# Editing a minibinder against ChpT

The target was a histidine phosphotransferase ChpT C-terminal domain-containing protein from Hyphomicrobiales, and the sequence used may represent only one domain of it.

Target sequence: MPPELTLDELNISAFMSSKLCHDLVGPVGAINNGLELLEDDDDDDTRAYAFEIIQNSARIAALRLEFARLAFGSSSGLGGEIELGHAEKIARHFVEEGKHRLNWPRPEGALPKDHVRLLLIALCISMQATPGGGEIAVSVRKGLKTPSFFIRCKGKTARMPENFEALLNGMAAKEVDPRNIMPYYAGRLATALGAALTARKDGADMVFECAPSAKA

The site was a mostly helical surface with adjoining loops, mixing hydrophobic and charged side chains. The binder was a 67-residue minibinder.

Starting design: MRRRSRSSRRERISRLRSKVALFLFNQYIRLAEDFGEYQKDFLHQIFANLIGMLGDDEILEEFLALN

A model of the two together, with the target as the first chain:
């Protein structure tokens, strides 16, 4: 039996559960629809279409599950590293499902699991900052105790997300809801790792940077 | 022309349904390796609902009996 959870921990866990359900109900429902088509139809064209839906939806579900495993997995376990090539594949599928493009060319080496987690959450926030799509460019520094990375978001709709700086600093903890949980979680995770995640406009671009916190 | 047939087709579709249900089952196992005890309970509930959506009662019963 784990010890009593704080309200923040309960809210984050509830959001993670709700997000996973939301992300997977669509693909799993599409798989079920494809199976129903196969049961009711003898037409070769319809069967081929049904198999295509099942295969694509299973692939989408698998990719969303891998993202969730990397982004929302526990940091309380033993340390471990994630190969950056693997992280890039998962990030690319997640980012490029819609109108965004990921610029993170063939990264080599590995990062601690917690650093990858924060990077993936920062990518979610970067997509929120560019709702109309665009290019998200990633640069990562390796071999550091604290997460260190830089994300530049290019696109016509690049803008500071609503209440972002307050959420990163934990100012809205009692007002956390499904729409703002990601920046809140990112700020709490960065702080726990000894880092700060900041955001700024640079001309038309949004820039997100993770660097060591100033210590007292 | 052989009637192979709605019965055989239903068996193949049932096997495909079971493979998808087992895929979800195994994804839960893999995710649980990375999550703490409290989060595993939430994940278990989510995956039970997803497996239930597929209608494979045998796989669902095995999943619910985990632990």

All structures and effects on binding here are computed, so they are presumably sensible estimates rather than measurements.

## Variant 1

The first edits were phenylalanine 35 to leucine, in a binder loop, and phenylalanine 42 to tryptophan, in its second helix. The starting design, serving as the current lead, had no reliable placement on the target, so its contacts were unknown. Predicted affinity fell. The variant could not be placed either, leaving no structural explanation.

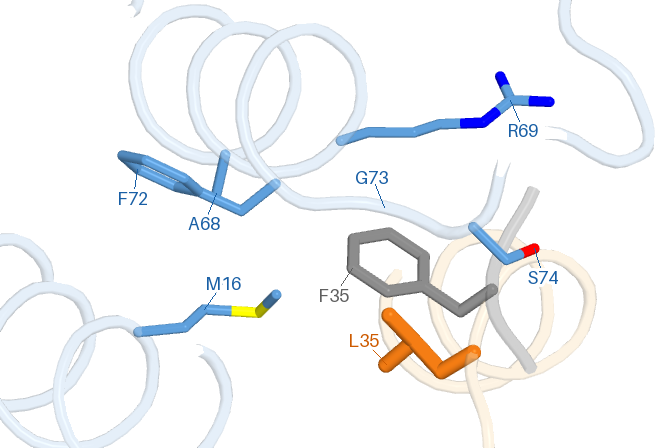
Phenylalanine 35 to leucine near target Met16, Phe72 and Gly73, with the old side chain gray, the new one orange and target residues blue. In every panel, a dashed line is a polar contact in that particular model; only those that persist from model to model count as bonds in the text.

## Variant 2

Isoleucine 13 to valine, in the binder's first helix, was paired with leucine 43 to glutamate, in its second. Neither old residue had known partners. The pair was predicted to diminish binding. The pose remained uncertain, and the effects of trimming one side chain and charging another could not be separated.

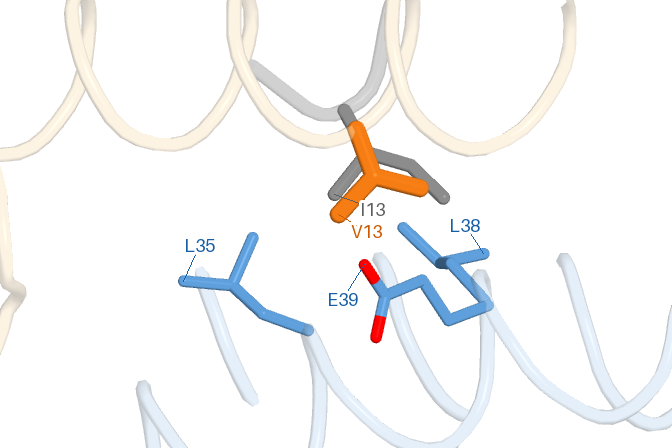
Isoleucine 13 to valine, with target Leu35, Leu38 and Glu39.

## Variant 3

Glutamate 33 to serine and tyrosine 38 to phenylalanine removed a charge and a hydroxyl from positions whose contacts were still unknown. Predicted affinity held about level. No dependable pose emerged, and the starting design remained the current lead.

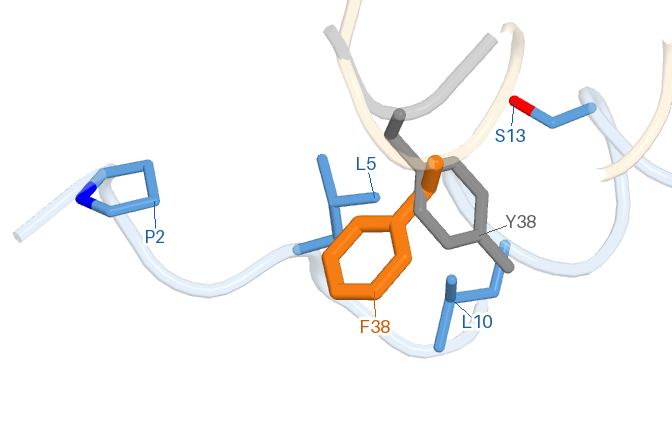
Tyrosine 38 to phenylalanine, with target Leu5, Leu10 and Ser13.

## Variant 4

The edits were phenylalanine 35 to methionine and leucine 54 to histidine, again without known partners for the old residues. Together they were predicted to diminish binding. With the binder still unplaced, no contacts could account for this.

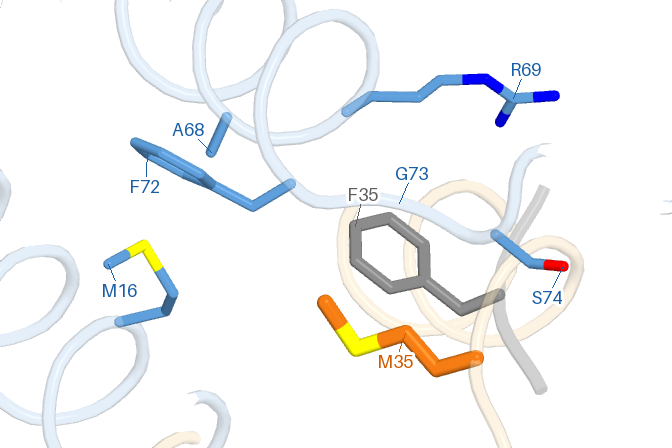
Phenylalanine 35 to methionine, with target Met16, Phe72 and Gly73.

## Variant 5

Arginine 12 to glutamate was combined with isoleucine 13 to valine, at neighboring first-helix positions with no assignable contacts. Predicted affinity rose sharply, and this variant became the current lead.

The binder now had a credible pose. Its Glu12 formed a salt bridge with target Arg47, while its Val13 nestled against target Leu35, Leu38 and Glu39. Reversing the charge plausibly turned repulsion from Arg47 into attraction, although the valine may also have contributed.

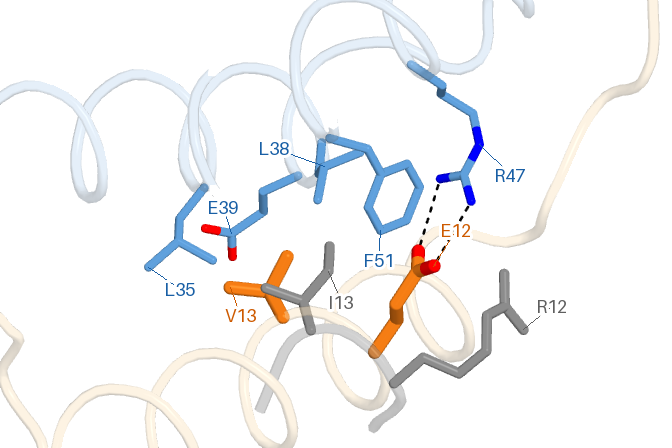
Arginine 12 to glutamate and isoleucine 13 to valine, with target Leu35, Leu38, Glu39 and Arg47.

## Variant 6

Arginine 4 to leucine came with leucine 31 to phenylalanine. Binder Arg4 had made a salt bridge and a backbone hydrogen bond with target Asp42, while lying against the similarly charged Arg47. Binder Leu31 had rested on target Arg69.

Predicted affinity was essentially unchanged, so neither edit was kept. Leu4 only grazed Asp42 and Arg47, whereas Phe31 reached target Leu20, Leu65 and Ala68 as well as Arg69. Extra packing may have offset the lost polar contacts, or neither mattered much.

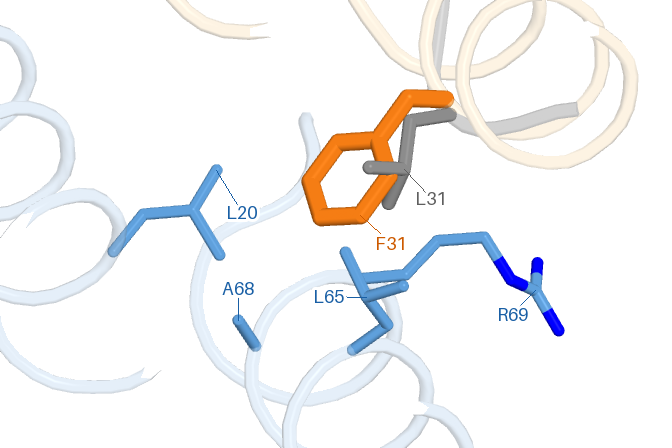
Leucine 31 to phenylalanine, with target Leu20, Leu65, Ala68 and Arg69.

## Variant 7

Arginine 4 to leucine, at the position facing target Asp42 and Arg47, was next paired with isoleucine 46 to valine, where the binder touched target Ser17. The predicted effect on binding was negligible, and the current lead stood.

Leu4 again made only glancing contact, and Val46 met target Cys21 alongside Ser17. Arg4 seemed dispensable, perhaps because repulsion from Arg47 offset its attraction to Asp42.

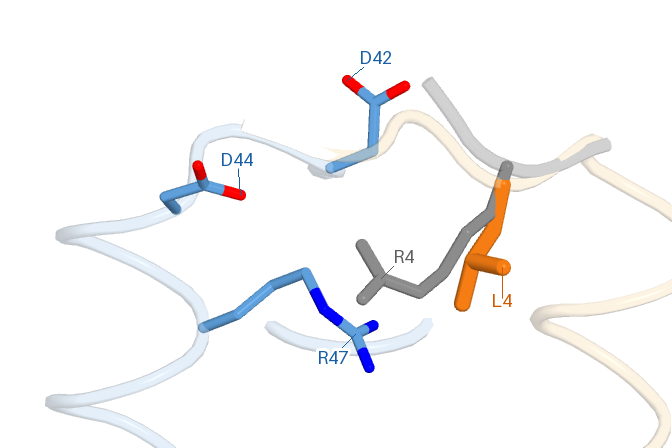
Arginine 4 to leucine, with target Asp42, Asp44 and Arg47.

## Variant 8

A single edit, glutamate 12 to aspartate, shortened the binder side chain that bridged to target Arg47. Predicted affinity fell.

Asp12 found no lasting partner. New salt bridges from binder Arg3 and Arg9 to target Asp42 did not make up the difference. Since the charge was preserved, the position probably needed glutamate's extra methylene to reach Arg47.

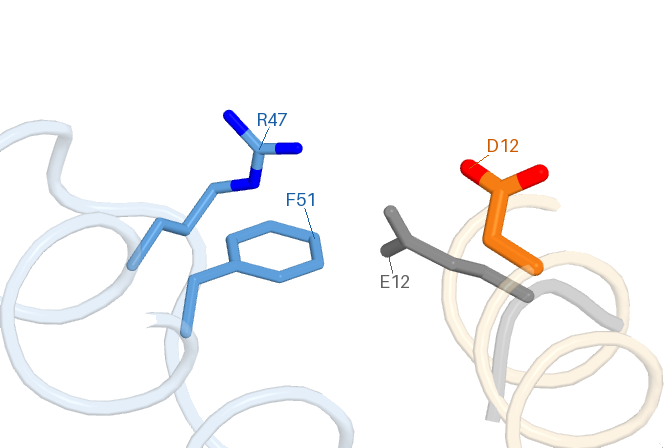
Glutamate 12 to aspartate, with target Arg47 and Phe51.

## Variant 9

This variant carried arginine 9 to tryptophan and leucine 54 to phenylalanine. Binder Arg9 had hydrogen-bonded to the backbone of target Glu39, and binder Leu54 had leaned on target Val28. The pair was predicted to diminish binding.

Trp9 bonded to the backbone of target Leu38 and lay against Leu38 and Arg47, while Phe54 spread across target Val28, Ile31, Asn32 and Leu35. However, the binder lost its Glu12 salt bridge, Val13's contact with Leu35 and Arg4's backbone bond to Asp42. The larger rings may have displaced more useful contacts than they added.

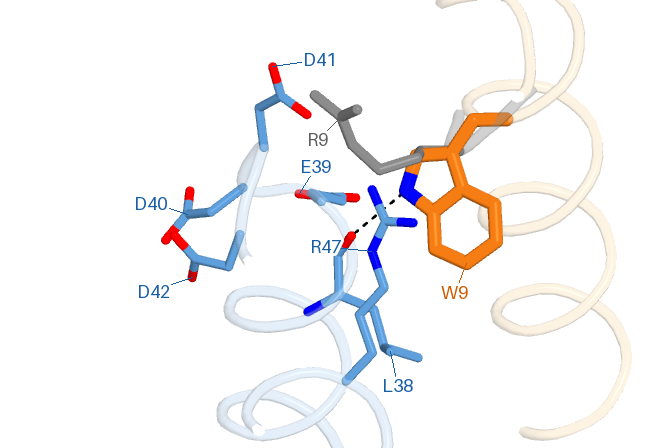
Arginine 9 to tryptophan, with target Leu38, Glu39, Asp42 and Arg47.

## Variant 10

Arginine 9 to tyrosine was tested with leucine 43 to glutamate. The arginine had bonded to target Glu39's backbone, and the leucine had brushed target Met16 and Leu20. Predicted affinity fell steeply.

Tyr9 made the same contacts as Trp9, and the binder again lost Val13's contact with Leu35 and Arg4's backbone bond. Glu43 lightly touched target Met16, Ser17 and Leu20. A carboxylate probably sat poorly in that largely hydrophobic setting, consistent with variant 2, though this edit was never tested alone.

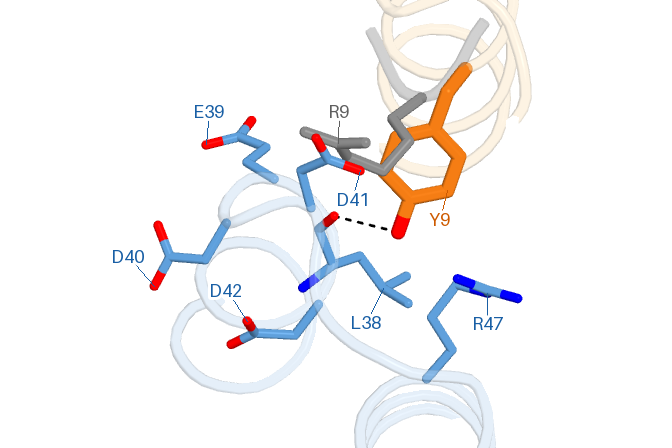
Arginine 9 to tyrosine, with target Leu38, Glu39, Asp42 and Arg47.

## Variant 11

Leucine 24 to valine and tyrosine 38 to histidine shrank binder residues that had skimmed target Val28 and Ser13, respectively. These edits were predicted to diminish binding.

Val24 no longer reached the target consistently, while His38 settled against target Leu10. Reduced hydrophobic coverage was a possible cause, but such light original contacts explained little.

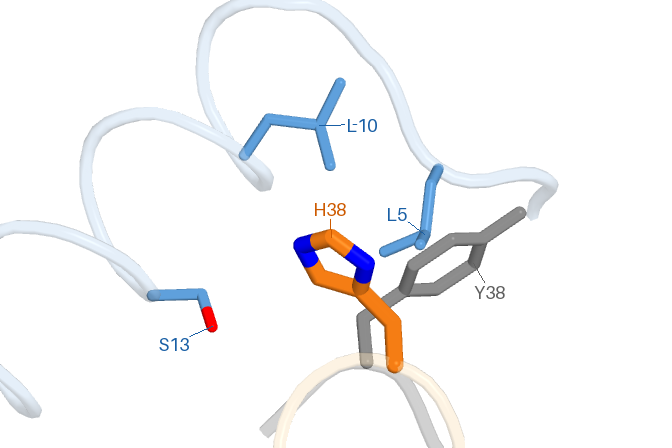
Tyrosine 38 to histidine, with target Leu5, Leu10 and Ser13.

## Variant 12

The edits were glutamate 12 to arginine and alanine 65 to lysine. Binder Glu12 had paired with target Arg47, while Ala65, in the binder's third helix, had no regular target partner. A large fall in predicted affinity followed.

Neither new residue engaged the target. The salt bridge vanished, as did contacts from binder Phe35 to target Met16 and binder Phe42 to target Ser13. Restoring a positive charge near Arg47 was the likelier cause, in line with variants 5 and 8, though the lysine could not be excluded.

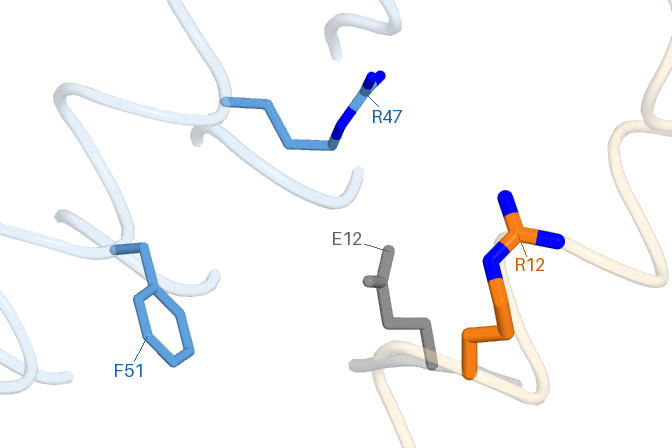
Glutamate 12 to arginine, with target Arg47 and Phe51.

## Variant 13

Aspartate 56 to serine altered a binder loop residue that stayed clear of the target. Predicted affinity hardly moved, and the edit was dropped.

Ser56 also stayed clear, which probably explained the indifference. Elsewhere, binder Arg17 gained a hydrogen bond to target Asn32 and binder Arg30 met target Arg69, without evident benefit.

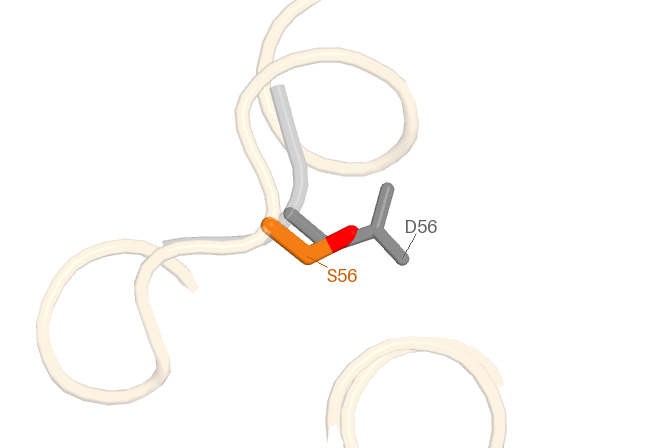
Aspartate 56 to serine, with no target residue near enough to draw.

## Variant 14

Phenylalanine 23 to tryptophan was joined by isoleucine 46 to valine. Binder Phe23 had sat against target Ala62, and Ile46 against target Ser17. The pair was predicted to boost binding and was carried into the current lead.

Trp23 covered target Ala61 and Ala62, whose small side chains plausibly left room for a broad ring. Val46 contacted target Ser17, Leu20 and Cys21. The valine had brought no net gain in variant 7, which pointed toward the tryptophan, but neither edit was isolated.

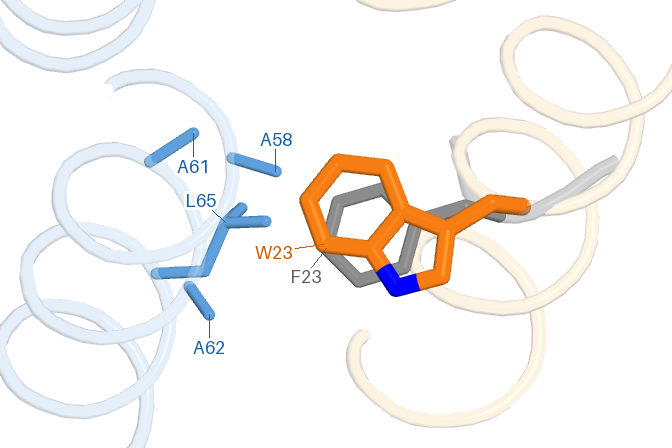
Phenylalanine 23 to tryptophan, with target Ala58, Ala61, Ala62 and Leu65.

## Variant 15

Aspartate 34 to glutamine was paired with phenylalanine 35 to tyrosine. Binder Asp34 had formed a salt bridge with target Arg69 and a backbone-to-backbone hydrogen bond with target Ser74. Binder Phe35 had lain against target Met16, Phe72 and Gly73. Predicted affinity fell.

Gln34 still touched Arg69 and bonded to Ser74, but the salt bridge was gone. Tyr35 retained the ring's contacts and added a hydrogen bond to Phe72's backbone. Losing the charge pair, or the cost of burying a hydroxyl, may have outweighed that addition.

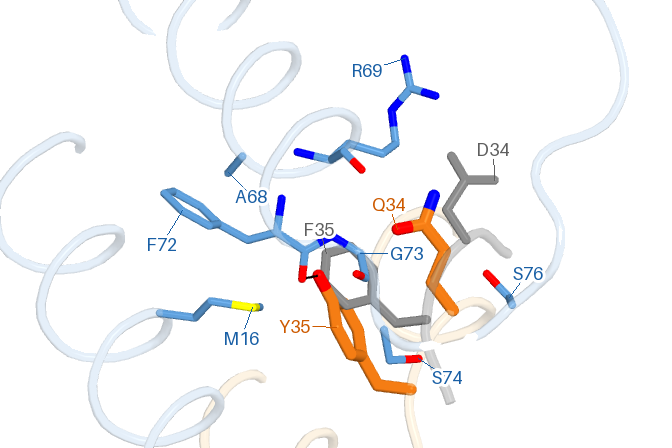
Aspartate 34 to glutamine and phenylalanine 35 to tyrosine, with target Met16, Arg69, Phe72 and Ser74.

## Variant 16

Phenylalanine 42 to leucine, made alone, changed a binder residue resting on target Ser13 and Ser17. It was predicted to boost binding, and the variant became the current lead.

Leu42 kept the same partners, so the contacts did not explain the gain. A smaller side chain may have fitted the serines more comfortably. Tryptophan here had been part of the setback in variant 1, consistent with limited room.

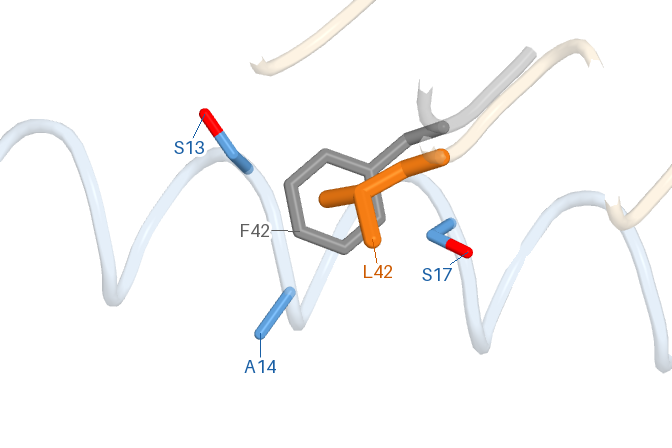
Phenylalanine 42 to leucine, with target Ser13, Ala14 and Ser17.

## Variant 17

Phenylalanine 47 to tyrosine and leucine 54 to aspartate changed binder residues that had contacted target Leu65 and Val28, respectively. Predicted affinity fell drastically.

The binder could no longer be placed reliably, so its new contacts were unknown. Both edits put polar groups where hydrophobic surfaces had met. The charge beside Val28 was probably the more costly, though the two were not separated.

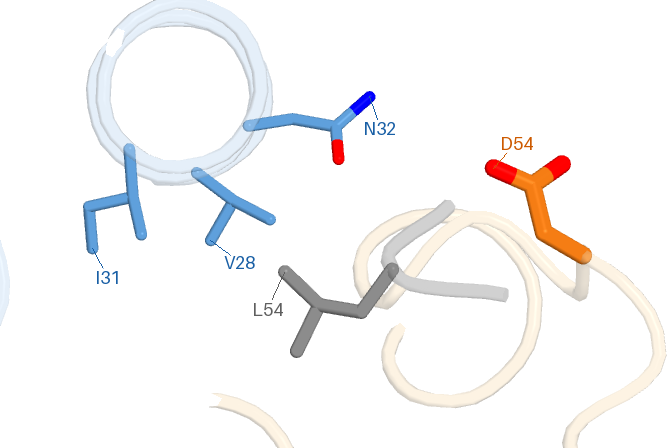
Leucine 54 to aspartate, overlaid on the earlier design's pose, with target Val28, Ile31 and Asn32.

## Variant 18

Arginine 4 to aspartate accompanied glutamine 27 to aspartate. Binder Arg4 had made a backbone hydrogen bond to target Asp42 and lain beside target Arg47, while binder Gln27 had touched target Leu65. The combination was predicted to diminish binding.

Asp4 had no persistent target contact, and Asp27 stayed against Leu65. Because leucine had been tolerated at position 4, losing the arginine seemed an insufficient reason. Repulsion from the target's acidic loop, or a charge against Leu65, was more plausible.

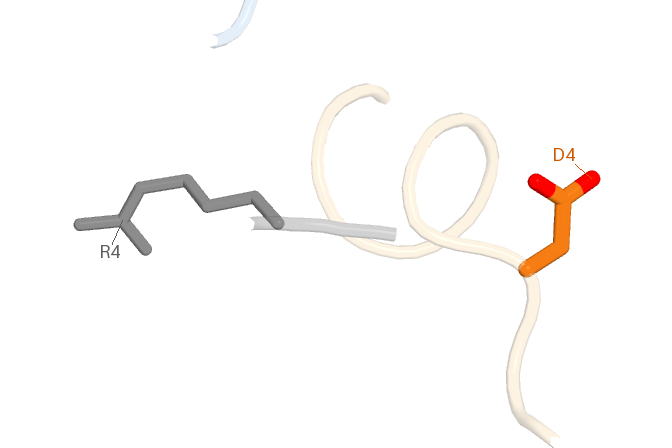
Arginine 4 to aspartate, with the old binder overlaid on the new pose and no target residue near enough to draw.

## The final design and what the target favors

Variant 16 was the best overall, with a confidently modelled interface and far higher predicted affinity than the start. It carried arginine 12 to glutamate, isoleucine 13 to valine, phenylalanine 23 to tryptophan, phenylalanine 42 to leucine and isoleucine 46 to valine.

Final design: MRRRSRSSRREEVSRLRSKVALWLFNQYIRLAEDFGEYQKDLLHQVFANLIGMLGDDEILEEFLALN

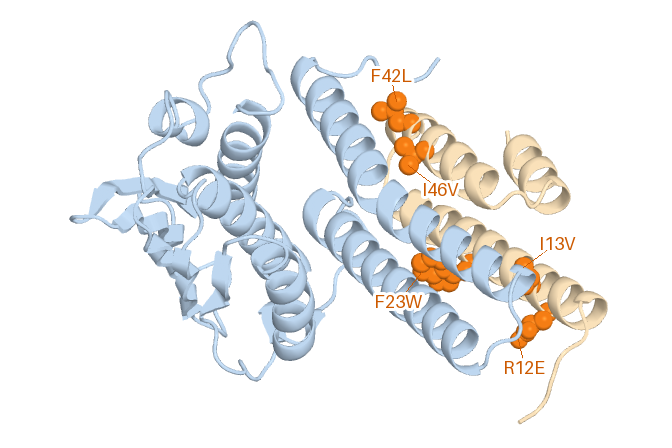
The whole final complex, with the target pale blue, the binder pale orange and side chains differing from the start as orange spheres.

The predictions favored an acid at binder position 12 long enough to reach target Arg47, and leucine over phenylalanine at position 42, facing target Ser13 and Ser17. Single edits supported both preferences. Paired edits supported valine at 13 against target Leu35 and Leu38, tryptophan at 23 over target Ala61 and Ala62, and valine at 46 beside target Cys21. They also favored retaining binder Asp34 and Phe35 near target Arg69 and Phe72.

Hydrophobic side chains carried much of the remaining modelled interface, with binder Leu43 on target Met16, Phe47 on target Leu65, and Leu24, Leu50, Met53 and Leu54 around target Val28. The predictions, largely from paired edits, argued against aromatic rings at binder position 9, a short acid or a positive charge at 12, and acids at 27, 43 or 54, where they would face the target's hydrophobic surface.